Designing a minibinder against a DUF4440 domain-containing protein from Actinomycetes

Target sequence: MPDRHSDEQHILSLEDLRYEAVLSSDFDAFAELCHEELVYAHSNGERDDLRGYVDKCRQGVYVYHRIDHPVDQVKILGDIALVLGEMQAELTIRGTRTELDNSALAVWIRVGTSWKLLAYQPTPKPVKAALGQRGPTASAGSTP

Starting binder: QTEAERIVERMIEVLDRLLKALAREARKLDDADDDDDHGHDHGHDERAAERAALKRIRRIVMRLIIMLWELLYELQLQR

Computed backbone of the complex, before any changes:
């Protein structure tokens, strides 16, 4: 069995890759990184399954321009991994540019030789005034 | 840890650095478009083509990293 350090490095790499997949518009690669039972939550309280989220991305509902995703902690618990961190992004939602500043929980589950993203839950952090408060989107309409 | 495992780990490290460098190049092209006050010129078309090429390369590198992790896992199980 792989040791905890190897699993943690694998999970950190997969976190980089799942965000890279959406930034590079490779939604097939994103889907391959995900478990078929994925629950993808949004900071406005809505949830998508895998197909729902990927379809929205393919249709241009969400277009990501920049994502910073520092990781605070990875917890490996057998076949479950918890990733505790942040998700800070610039994206366009239905043609309107906006910013996200979320804390984030990602859950990965071991499947065969790999890990699959099983759940993602962002939580909006208090809005800061640094980039102006005239942005078109409040957290209620925001994405991942 | 076996020699095969060390080789695969090194390949992942190298490809990860490459992927991050390609992402940085893509951001430079986006920044150049944001600074273009006059709209369209020949440089805009060239940057669009380069962005598309970078995106294709990033996808290939990303897939290679995924495959190498799967390989590393199998090698570790053989110990």
């Amino acid at each position: 069995m792989p040791d905890r350090h190897s699993d943690e490095q694998h999970i950190l790499s997969l976190e980089d890759l799942r965000y890279e997949a959406v930034l590079s518009s490779d939604f097939d690669a994103f889907a391959e990184l995900c478990h078929e039972e994925l629950v993808y939550a949004h900071s406005n309280g809505e949830r998508d399954d895998l197909r729902g989220y990927v379809d929205k991305c393919r249709q241009g509902v969400y277009v990501y321009h920049r994502i910073d995703h520092p990781v605070d902690q990875v917890k490996i618990l057998g076949d479950i991994a918890l990733v505790l961190g942040e998700m800070q992004a610039e994206l366009t939602i239905r043609g309107t540019r906006t910013e996200l500043d979320n804390s984030a929980l990602a859950v990965w589950i071991r499947v065969g030789t790999s890990w699959k993203l099983l759940a993602y839950q962002p939580t909006p952090k208090p809005v800061k005034a640094a980039l102006g408060q005239r942005g078109p989107t409040a957290s209620a309409g925001s994405t991942p | 840890q076996t020699e095969a495992e060390r080789i695969v780990e090194r390949m992942i490290e190298v490809l990860d650095r490459l992927l991050k460098a390609l992402a940085r190049e893509a951001r430079k092209l986006d920044d150049a478009d944001d600074d273009d006050d006059h709209g369209h010129d020949h440089g805009h078309d060239e940057r669009a083509a380069e962005r598309a090429a970078l995106k294709r390369i990033r996808r290939i590198v990303m897939r290679l990293i995924i495959m190498l992790w799967e390989l590393l896992y199998e090698l570790q199980l053989q110990r």

Every statement about binding here is inferred from computed structures, and nothing has been measured.

1. What does p.Gln76Ser do to the starting binder, whose Gln76 in helix 2 grazes target Pro2 and Ser6? Prediction: The effect is neutral, and the start remains the working design. The shorter serine makes no lasting contact, so the glutamine probably contributes little here.

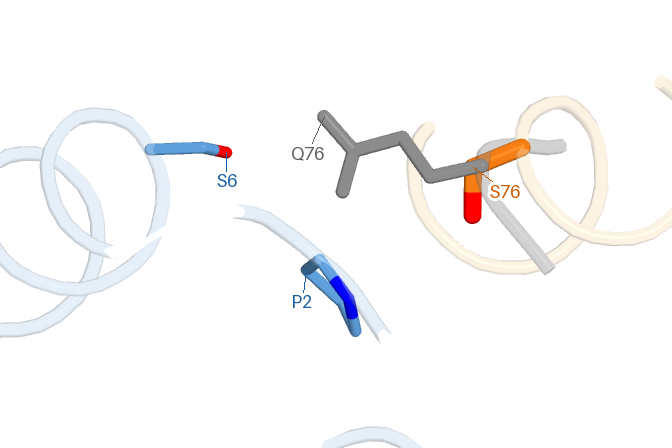
Close-up of p.Gln76Ser with target Pro2 and Ser6, showing the old side chain in gray, the new one in orange and target residues in blue. The close-ups each come from a single predicted structure, whose polar contacts are dashed; only those that persist from model to model count as bonds in the text.

2. Binder Glu74, in helix 2, brushes target Thr113. What follows from p.Glu74Gln? Prediction: Little changes, and the mutation is set aside. Glutamine makes the same faint contact, suggesting that the charge hardly matters.

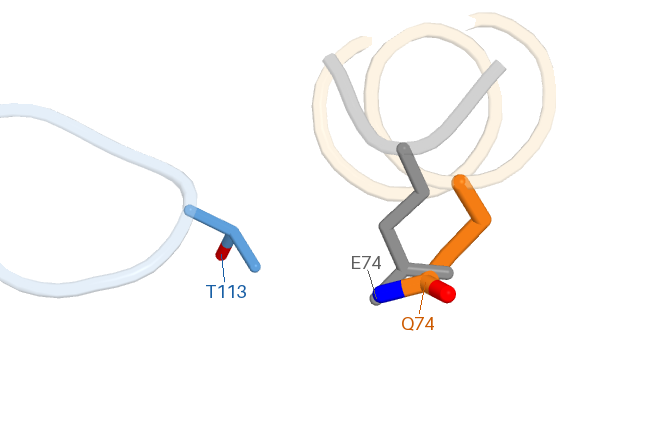
The p.Glu74Gln site beside target Thr113.

3. How does p.Lys55Glu/p.Ile65Met/p.Glu74Asp fare? In helix 2, Lys55 rests against target Ser24, Ile65 against target Leu17, and Glu74 lightly against target Thr113. Prediction: The effect is negative. The replacements keep those partners and binder Tyr73 gains a hydrogen bond to target Arg110, but binder Arg59 loses one to the target Ser25 backbone, and binder Ile66 leaves target Leu17. Reversing a positive charge near an acidic surface may contribute.

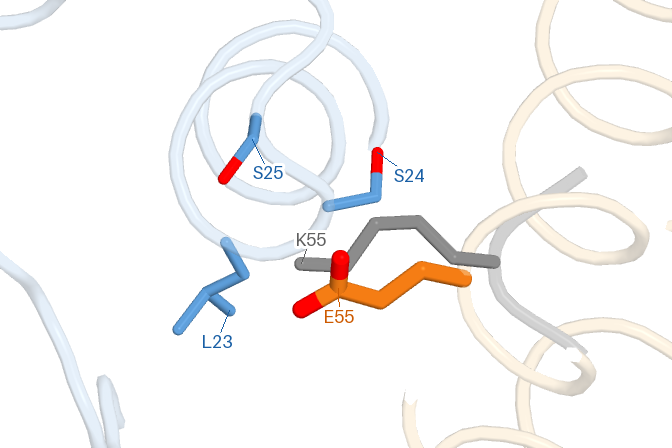
A view of p.Lys55Glu with target Leu23, Ser24 and Ser25.

4. What about p.Lys55Glu/p.Arg58Glu/p.Met62Ala, all in helix 2? Lys55 meets target Ser24, Arg58 forms a salt bridge with target Glu20, and Met62 nestles among target Leu17, Glu20, Ala21, Asp26 and Ala29. Prediction: The effect is strongly negative, and the binder can no longer be placed reliably. Added acids probably repel the target's carboxylates, while alanine would leave the methionine's space largely empty.

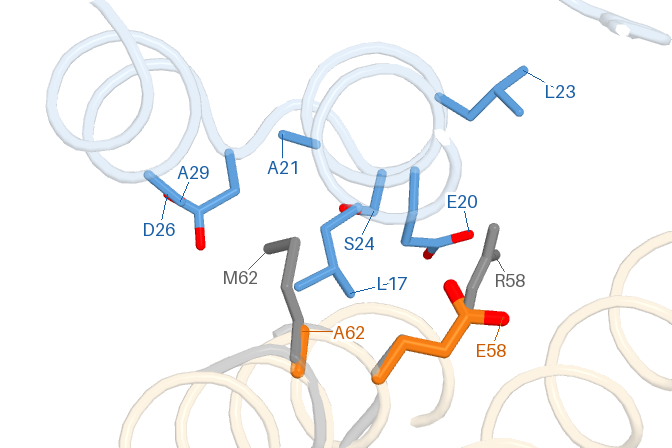
The p.Met62Ala and p.Arg58Glu sites, overlaid on the earlier pose, with target Leu17, Glu20, Ala21, Asp26 and Ala29.

5. What does p.Arg58Met do, given that Arg58 both leans on target Glu20 and pairs with its charge? Prediction: The effect is positive, and this becomes the working design. Methionine still lies against Glu20. Binder Arg59 trades hydrogen bonds to the target backbone for a salt bridge with target Asp26, and binder Glu70 reaches target Thr113, while binder Leu19 leaves Glu20. Nonpolar packing and this rearrangement appear to outweigh the lost ion pair.

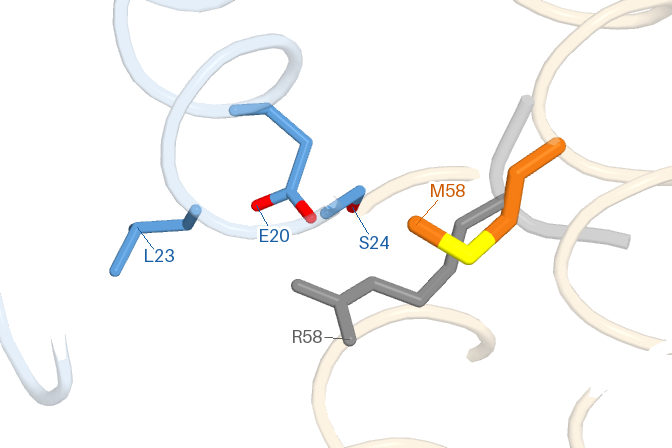
Close-up of p.Arg58Met with target Glu20, Leu23 and Ser24.

6. Binder Met62 now lies against target Leu17 and Glu20. What comes of p.Met62Arg? Prediction: A negative effect results, so methionine stays. Arginine keeps the Leu17 contact and forms a salt bridge with target Asp26, but leaves Glu20. Bringing a charge into this partly hydrophobic patch probably costs more than the bridge repays.

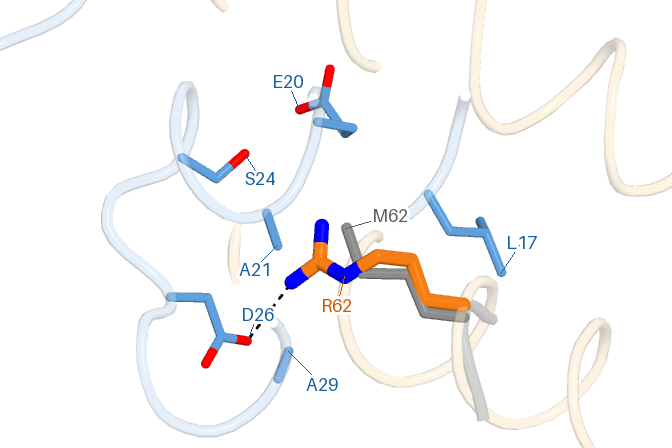
The p.Met62Arg site among target Leu17, Glu20, Ala21, Asp26 and Ala29.

7. How does the binder respond to p.Lys55Ser/p.Arg63Asp/p.Tyr73Glu? Along helix 2, Lys55 grazes target Ser24, Arg63 pairs with target Glu32, and Tyr73 rests on target Pro2, Arg110 and Thr113. Prediction: The effect is large and negative, with no dependable binding arrangement. Aspartate would face a like charge and glutamate lacks the ring's broad surface, though their separate costs are unknown.

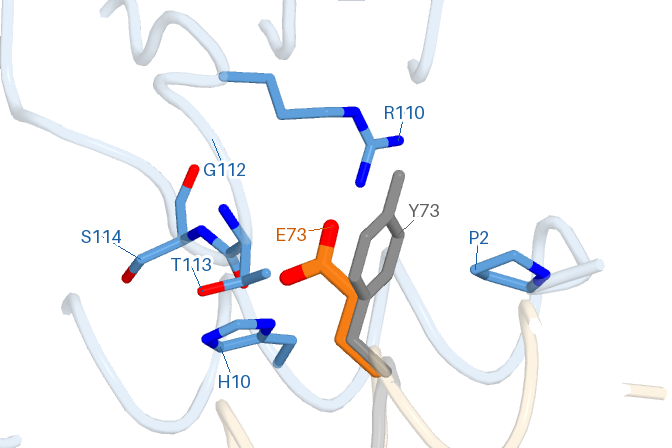
A view of p.Tyr73Glu, overlaid on the earlier pose, with target Pro2, Arg110, Gly112 and Thr113.

8. With binder Glu74 now resting on target Thr113, what does p.Glu74Tyr do? Prediction: The effect is neutral, and the working design stands. Tyrosine finds no persistent partner, so the glutamate's contact seems dispensable.

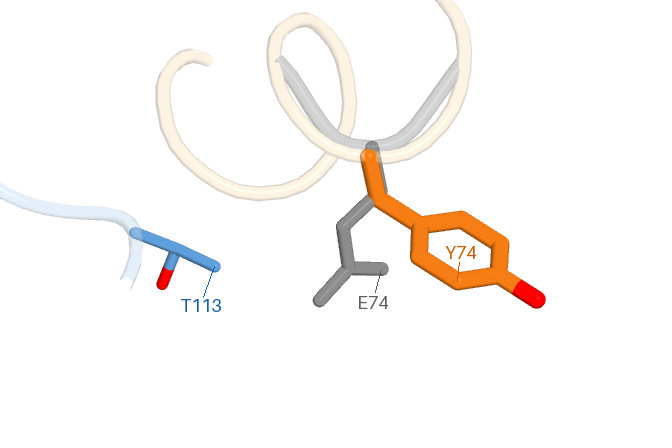
Close-up of p.Glu74Tyr beside target Thr113.

9. What follows from p.Ala23Asn/p.Arg27Ser/p.Ile65Glu? In helix 1, Ala23 skims target Glu20 and Arg27 skims target Leu23 and His65, while Ile65 sits against target Leu17. Prediction: This set has a strongly negative effect. Asn23 presses on target Glu20, Ser27 still brushes target His65, and Glu65 hydrogen-bonds to target Ser13 while remaining against Leu17. A carboxylate beside that leucine is a plausible liability, as is losing the arginine's charge.

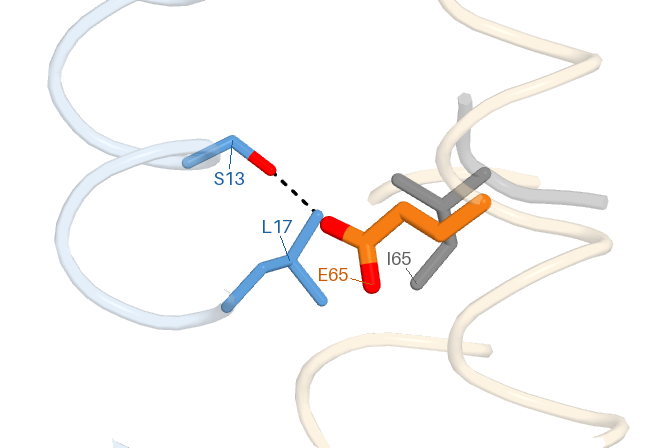
The p.Ile65Glu site with target Ser13 and Leu17.

10. Binder Arg27 lightly meets target Leu23 and His65, while binder Arg59 and Arg63 pair with target Asp26 and Glu32, respectively. What does p.Arg27Thr/p.Arg59Tyr/p.Arg63Asn bring? Prediction: The effect is sharply negative, and the binder's placement becomes uncertain. Neutral side chains cannot form those salt bridges, which probably help orient helix 2.

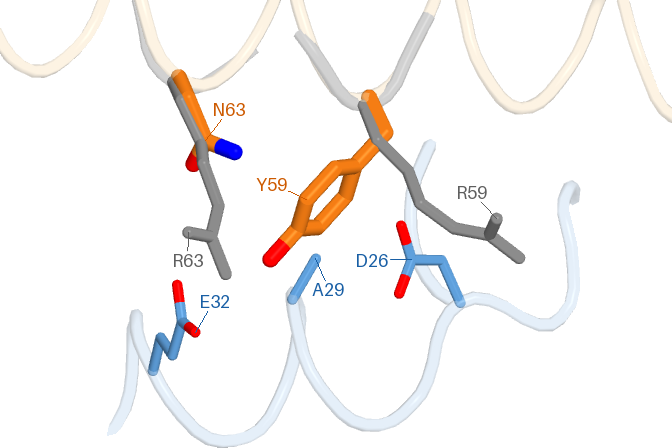
The p.Arg59Tyr and p.Arg63Asn sites, overlaid on the earlier pose, with target Asp26, Ala29 and Glu32.

11. How does p.Ile66Val/p.Glu74Leu/p.Leu77Arg fare in helix 2? Ile66 contacts target Leu17 and Leu33, Glu74 meets target Thr113, and Leu77 grazes target Met1 and Pro2. Prediction: The effect is positive, and all three mutations enter the working design. Val66 only brushes target Leu14, Leu17 and Leu33, Leu74 stays against target Thr113, and Arg77 has no regular partner. These contacts do not explain the gain, although a less negative binder may suit this acidic target.

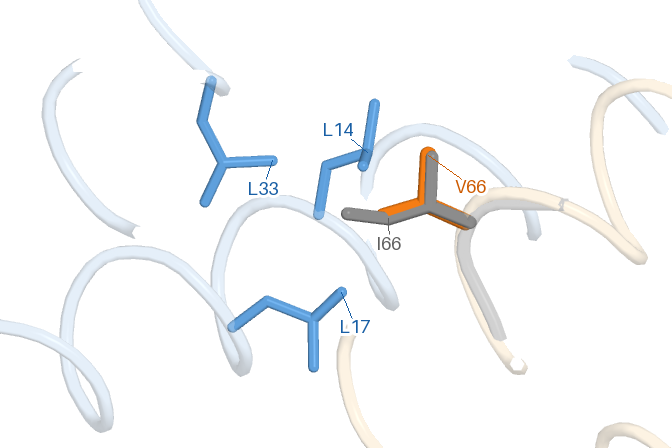
Close-up of p.Ile66Val with target Leu14, Leu17 and Leu33.

12. What is the effect of p.Asp16Arg/p.Ala23Glu/p.Arg59Tyr/p.Met62Phe? In helix 1, binder Asp16 lies near the target's own Asp16, and Ala23 skims target Glu20. Arg59 pairs with target Asp26, and Met62 contacts target Leu17 and Glu20. Prediction: It is negative. Arg16 pairs with target Asp16, Tyr59 hydrogen-bonds to target Glu32, and Phe62 reaches target Leu17, Ala29 and Leu33. However, Glu23 puts a like charge against target Glu20, which loses its contact with binder Met58 and its salt bridge with binder Arg27. That disruption and the missing Arg59 bridge may outweigh the additions.

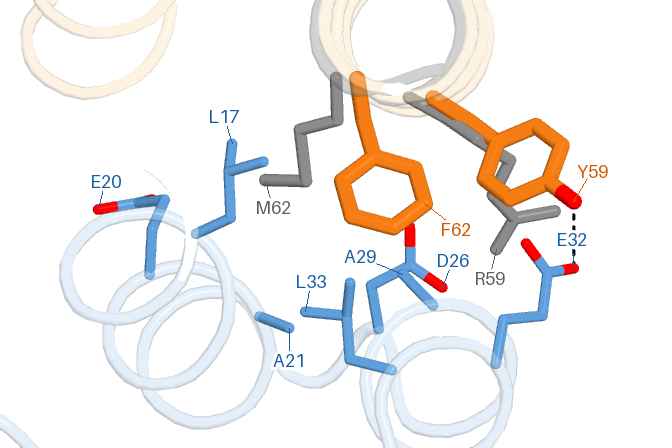
A view of p.Met62Phe and p.Arg59Tyr with target Leu17, Asp26, Ala29, Glu32 and Leu33.

13. Binder Ala23 grazes target Glu20, binder Arg27 pairs with that glutamate, and binder Tyr73 lies on target Arg110 and Thr113. What does p.Ala23Ser/p.Arg27Glu/p.Tyr73Leu do? Prediction: A large negative effect follows. Ser23 hydrogen-bonds to target Glu20, but Glu27 is left without a partner. Leu73 meets target Pro2 and Thr113 while missing Arg110, and binder Glu70 slips from target Ser114. The lost salt bridge and aromatic surface are both likely costs.

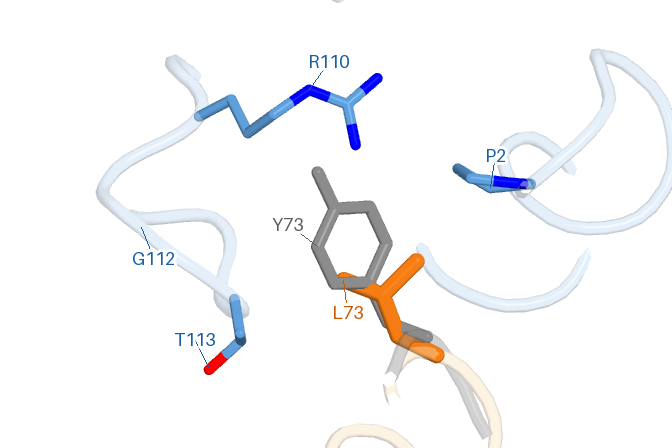
The p.Tyr73Leu site with target Pro2, Arg110, Gly112 and Thr113.

14. What comes of p.Lys55His/p.Arg59Glu/p.Arg63His/p.Gln76Lys? Lys55 hydrogen-bonds to the target Ser24 backbone and Gln76 to target Ser6, while Arg59 and Arg63 pair with target Asp26 and Glu32. Prediction: The effect is strongly negative. His55 and Lys76 merely rest against their respective serines, His63 offers target Glu32 a hydrogen bond in place of a salt bridge, and Glu59 confronts target Asp26. Binder Tyr73 also leaves target Arg110. Weakened charge complementarity is the likely cause.

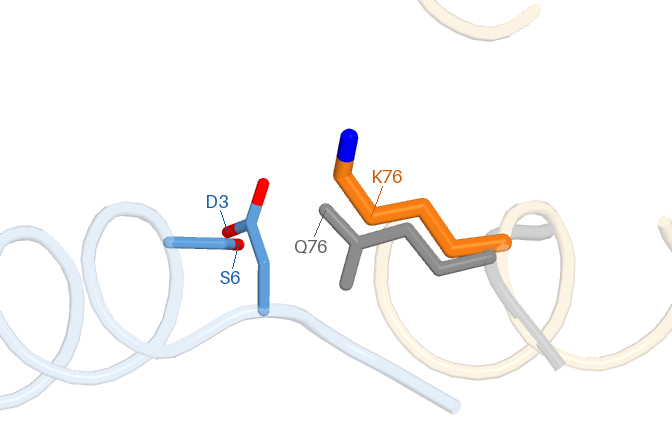
Close-up of p.Gln76Lys with target Asp3 and Ser6.

15. How does p.Leu19Phe/p.Ala26Tyr/p.Asp37Pro/p.Gln76Lys fare? In helix 1, Leu19 brushes target Leu17. Ala26, in the same helix, and Asp37, in the loop, have no regular target partners, and Gln76 hydrogen-bonds to target Ser6. Prediction: The effect is positive, making this the working design. Phe19 lies against target Leu17 and Glu20, Tyr26 rests on target Ser24 and hydrogen-bonds to its backbone, and Lys76 pairs with target Asp3. Pro37 stays clear of the interface, and binder Arg59 adds a salt bridge with target Asp28. Broader helix 1 contact and new ion pairs probably help, though no single mutation can be credited.

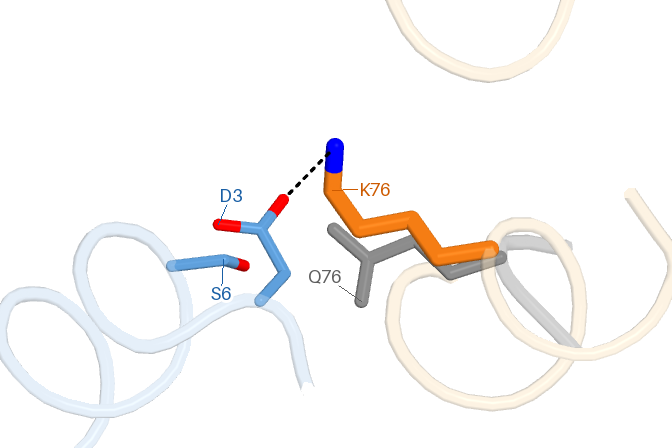
The p.Gln76Lys site beside target Asp3 and Ser6.

16. What follows from p.Phe19Trp/p.Lys20Arg/p.Arg27Tyr/p.Arg59Phe? Phe19 covers target Leu17 and Glu20. Lys20 in helix 1 pairs with target Asp16, Arg27 with target Glu20, and Arg59 with target Asp26 and Asp28. Prediction: The effect is negative. The binder shifts, with Phe59 settling among target Leu17, Glu20, Ala21 and Asp26. Trp19 only grazes target Asp16, Tyr27 grazes target Asp68, and Arg20 has no steady partner. Binder Lys55 now pairs with target Glu20, but this apparently cannot make up for the lost bridges and weaker helix 1 contact.

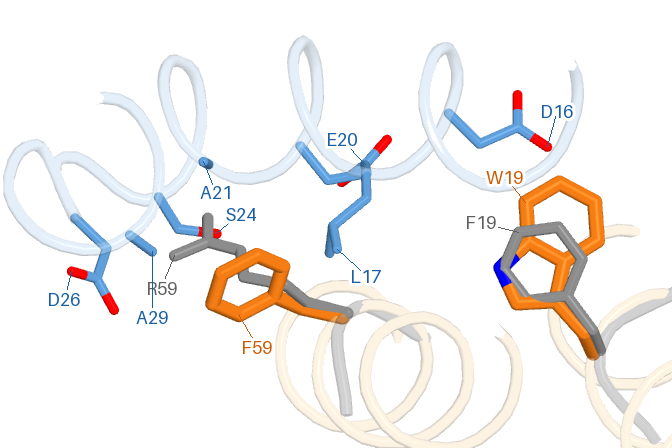
The p.Arg59Phe and p.Phe19Trp sites, with the old binder overlaid on the new pose, beside target Asp16, Leu17, Glu20, Ala21 and Asp26.

17. What does p.Tyr26Ile/p.Arg27Gln/p.Met58Tyr/p.Leu74Met do? Tyr26 holds target Ser24, Arg27 and Met58 both engage target Glu20, and Leu74 meets target Thr113. Prediction: The effect is large and negative. Tyr58 hydrogen-bonds to target Glu20 and Met74 keeps target Thr113, but Ile26 and Gln27 lose touch with the target. Binder Lys55 also releases target Ser25 and Asp26. Losing helix 1's polar anchors probably matters.

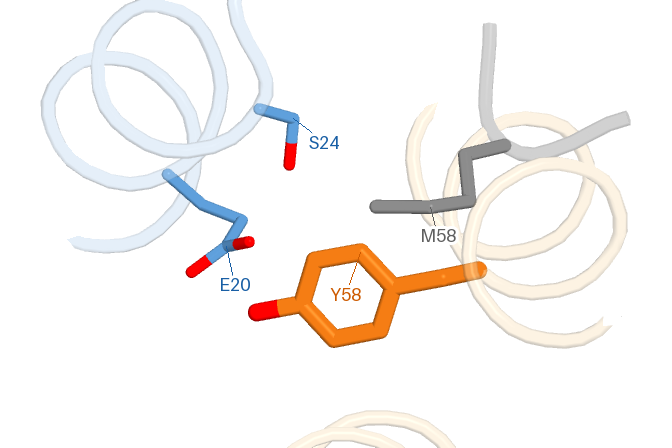
A view of p.Met58Tyr with target Glu20 and Ser24.

18. How does the binder respond to p.Tyr26Leu/p.Arg27Leu/p.Ile65Leu/p.Glu70Asp? Tyr26 hydrogen-bonds to the target Ser24 backbone, Arg27 pairs with target Glu20, and Ile65 contacts target Leu17. Glu70, in helix 2, rests on target Thr113 and hydrogen-bonds to target Ser114. Prediction: Here the effect is strongly negative. Leu65 and Asp70 largely preserve the old contacts, whereas Leu26 only skims target Glu20 and Ser24, and Leu27 skims target His65. Leucine can supply neither a side-chain hydrogen bond nor a charge, so the cost probably lies in helix 1.

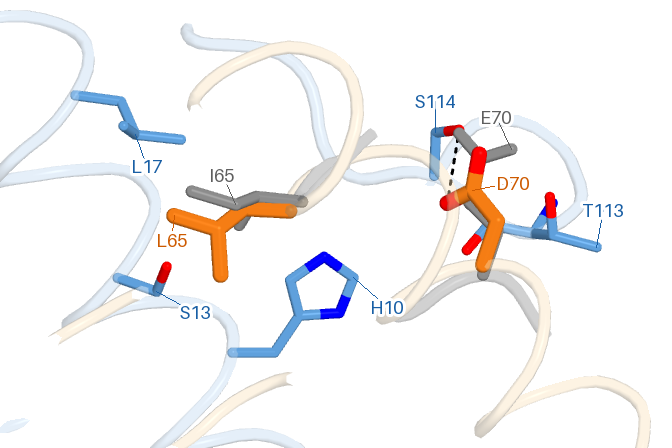
Close-up of p.Glu70Asp and p.Ile65Leu with target Ser13, Leu17, Thr113 and Ser114.

The best design overall comes from trial 15 and carries p.Leu19Phe/p.Ala26Tyr/p.Asp37Pro/p.Arg58Met/p.Ile66Val/p.Glu74Leu/p.Gln76Lys/p.Leu77Arg. Its predicted binding is far better than the start's, and its interface is modelled with confidence.

Final binder: QTEAERIVERMIEVLDRLFKALAREYRKLDDADDDDPHGHDHGHDERAAERAALKRIMRIVMRLIVMLWELLYLLKRQR

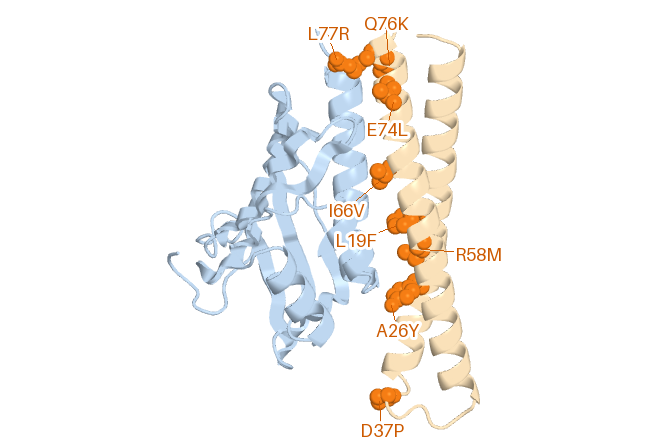
The final complex, with the target pale blue, the binder pale orange and side chains that differ from the start as orange spheres.

What does this target want from a binder? The predictions favor a nonpolar center surrounded by positive charges. Binder Phe19, Met62 and Ile65 gather around target Leu17, and Met58 lies along target Glu20. Binder Lys20, Arg27, Arg59, Arg63 and Lys76 meet target Asp16, Glu20, Asp26 with Asp28, Glu32 and Asp3, respectively.

The models also favor tyrosine at binder position 26, which along with Lys55 bonds to the target backbone at Ser24 and Ser25, and at position 73, against target Arg110 and Thr113. Binder Trp69 lies across target Gln9, His10 and Ser13 but is never varied, and binder Glu70 hydrogen-bonds to target Ser114. Position 74 tolerates varied side chains.

The predictions argue against acids at binder positions 23, 27, 55, 58, 59 and 63, charges at 62 and 65, and giving up Arg27, Arg59 or either tyrosine. Most of these preferences come from combined mutations and remain tentative. The single mutations give the clearest lesson: at both 58 and 62, methionine is predicted to do better than an arginine that forms a salt bridge.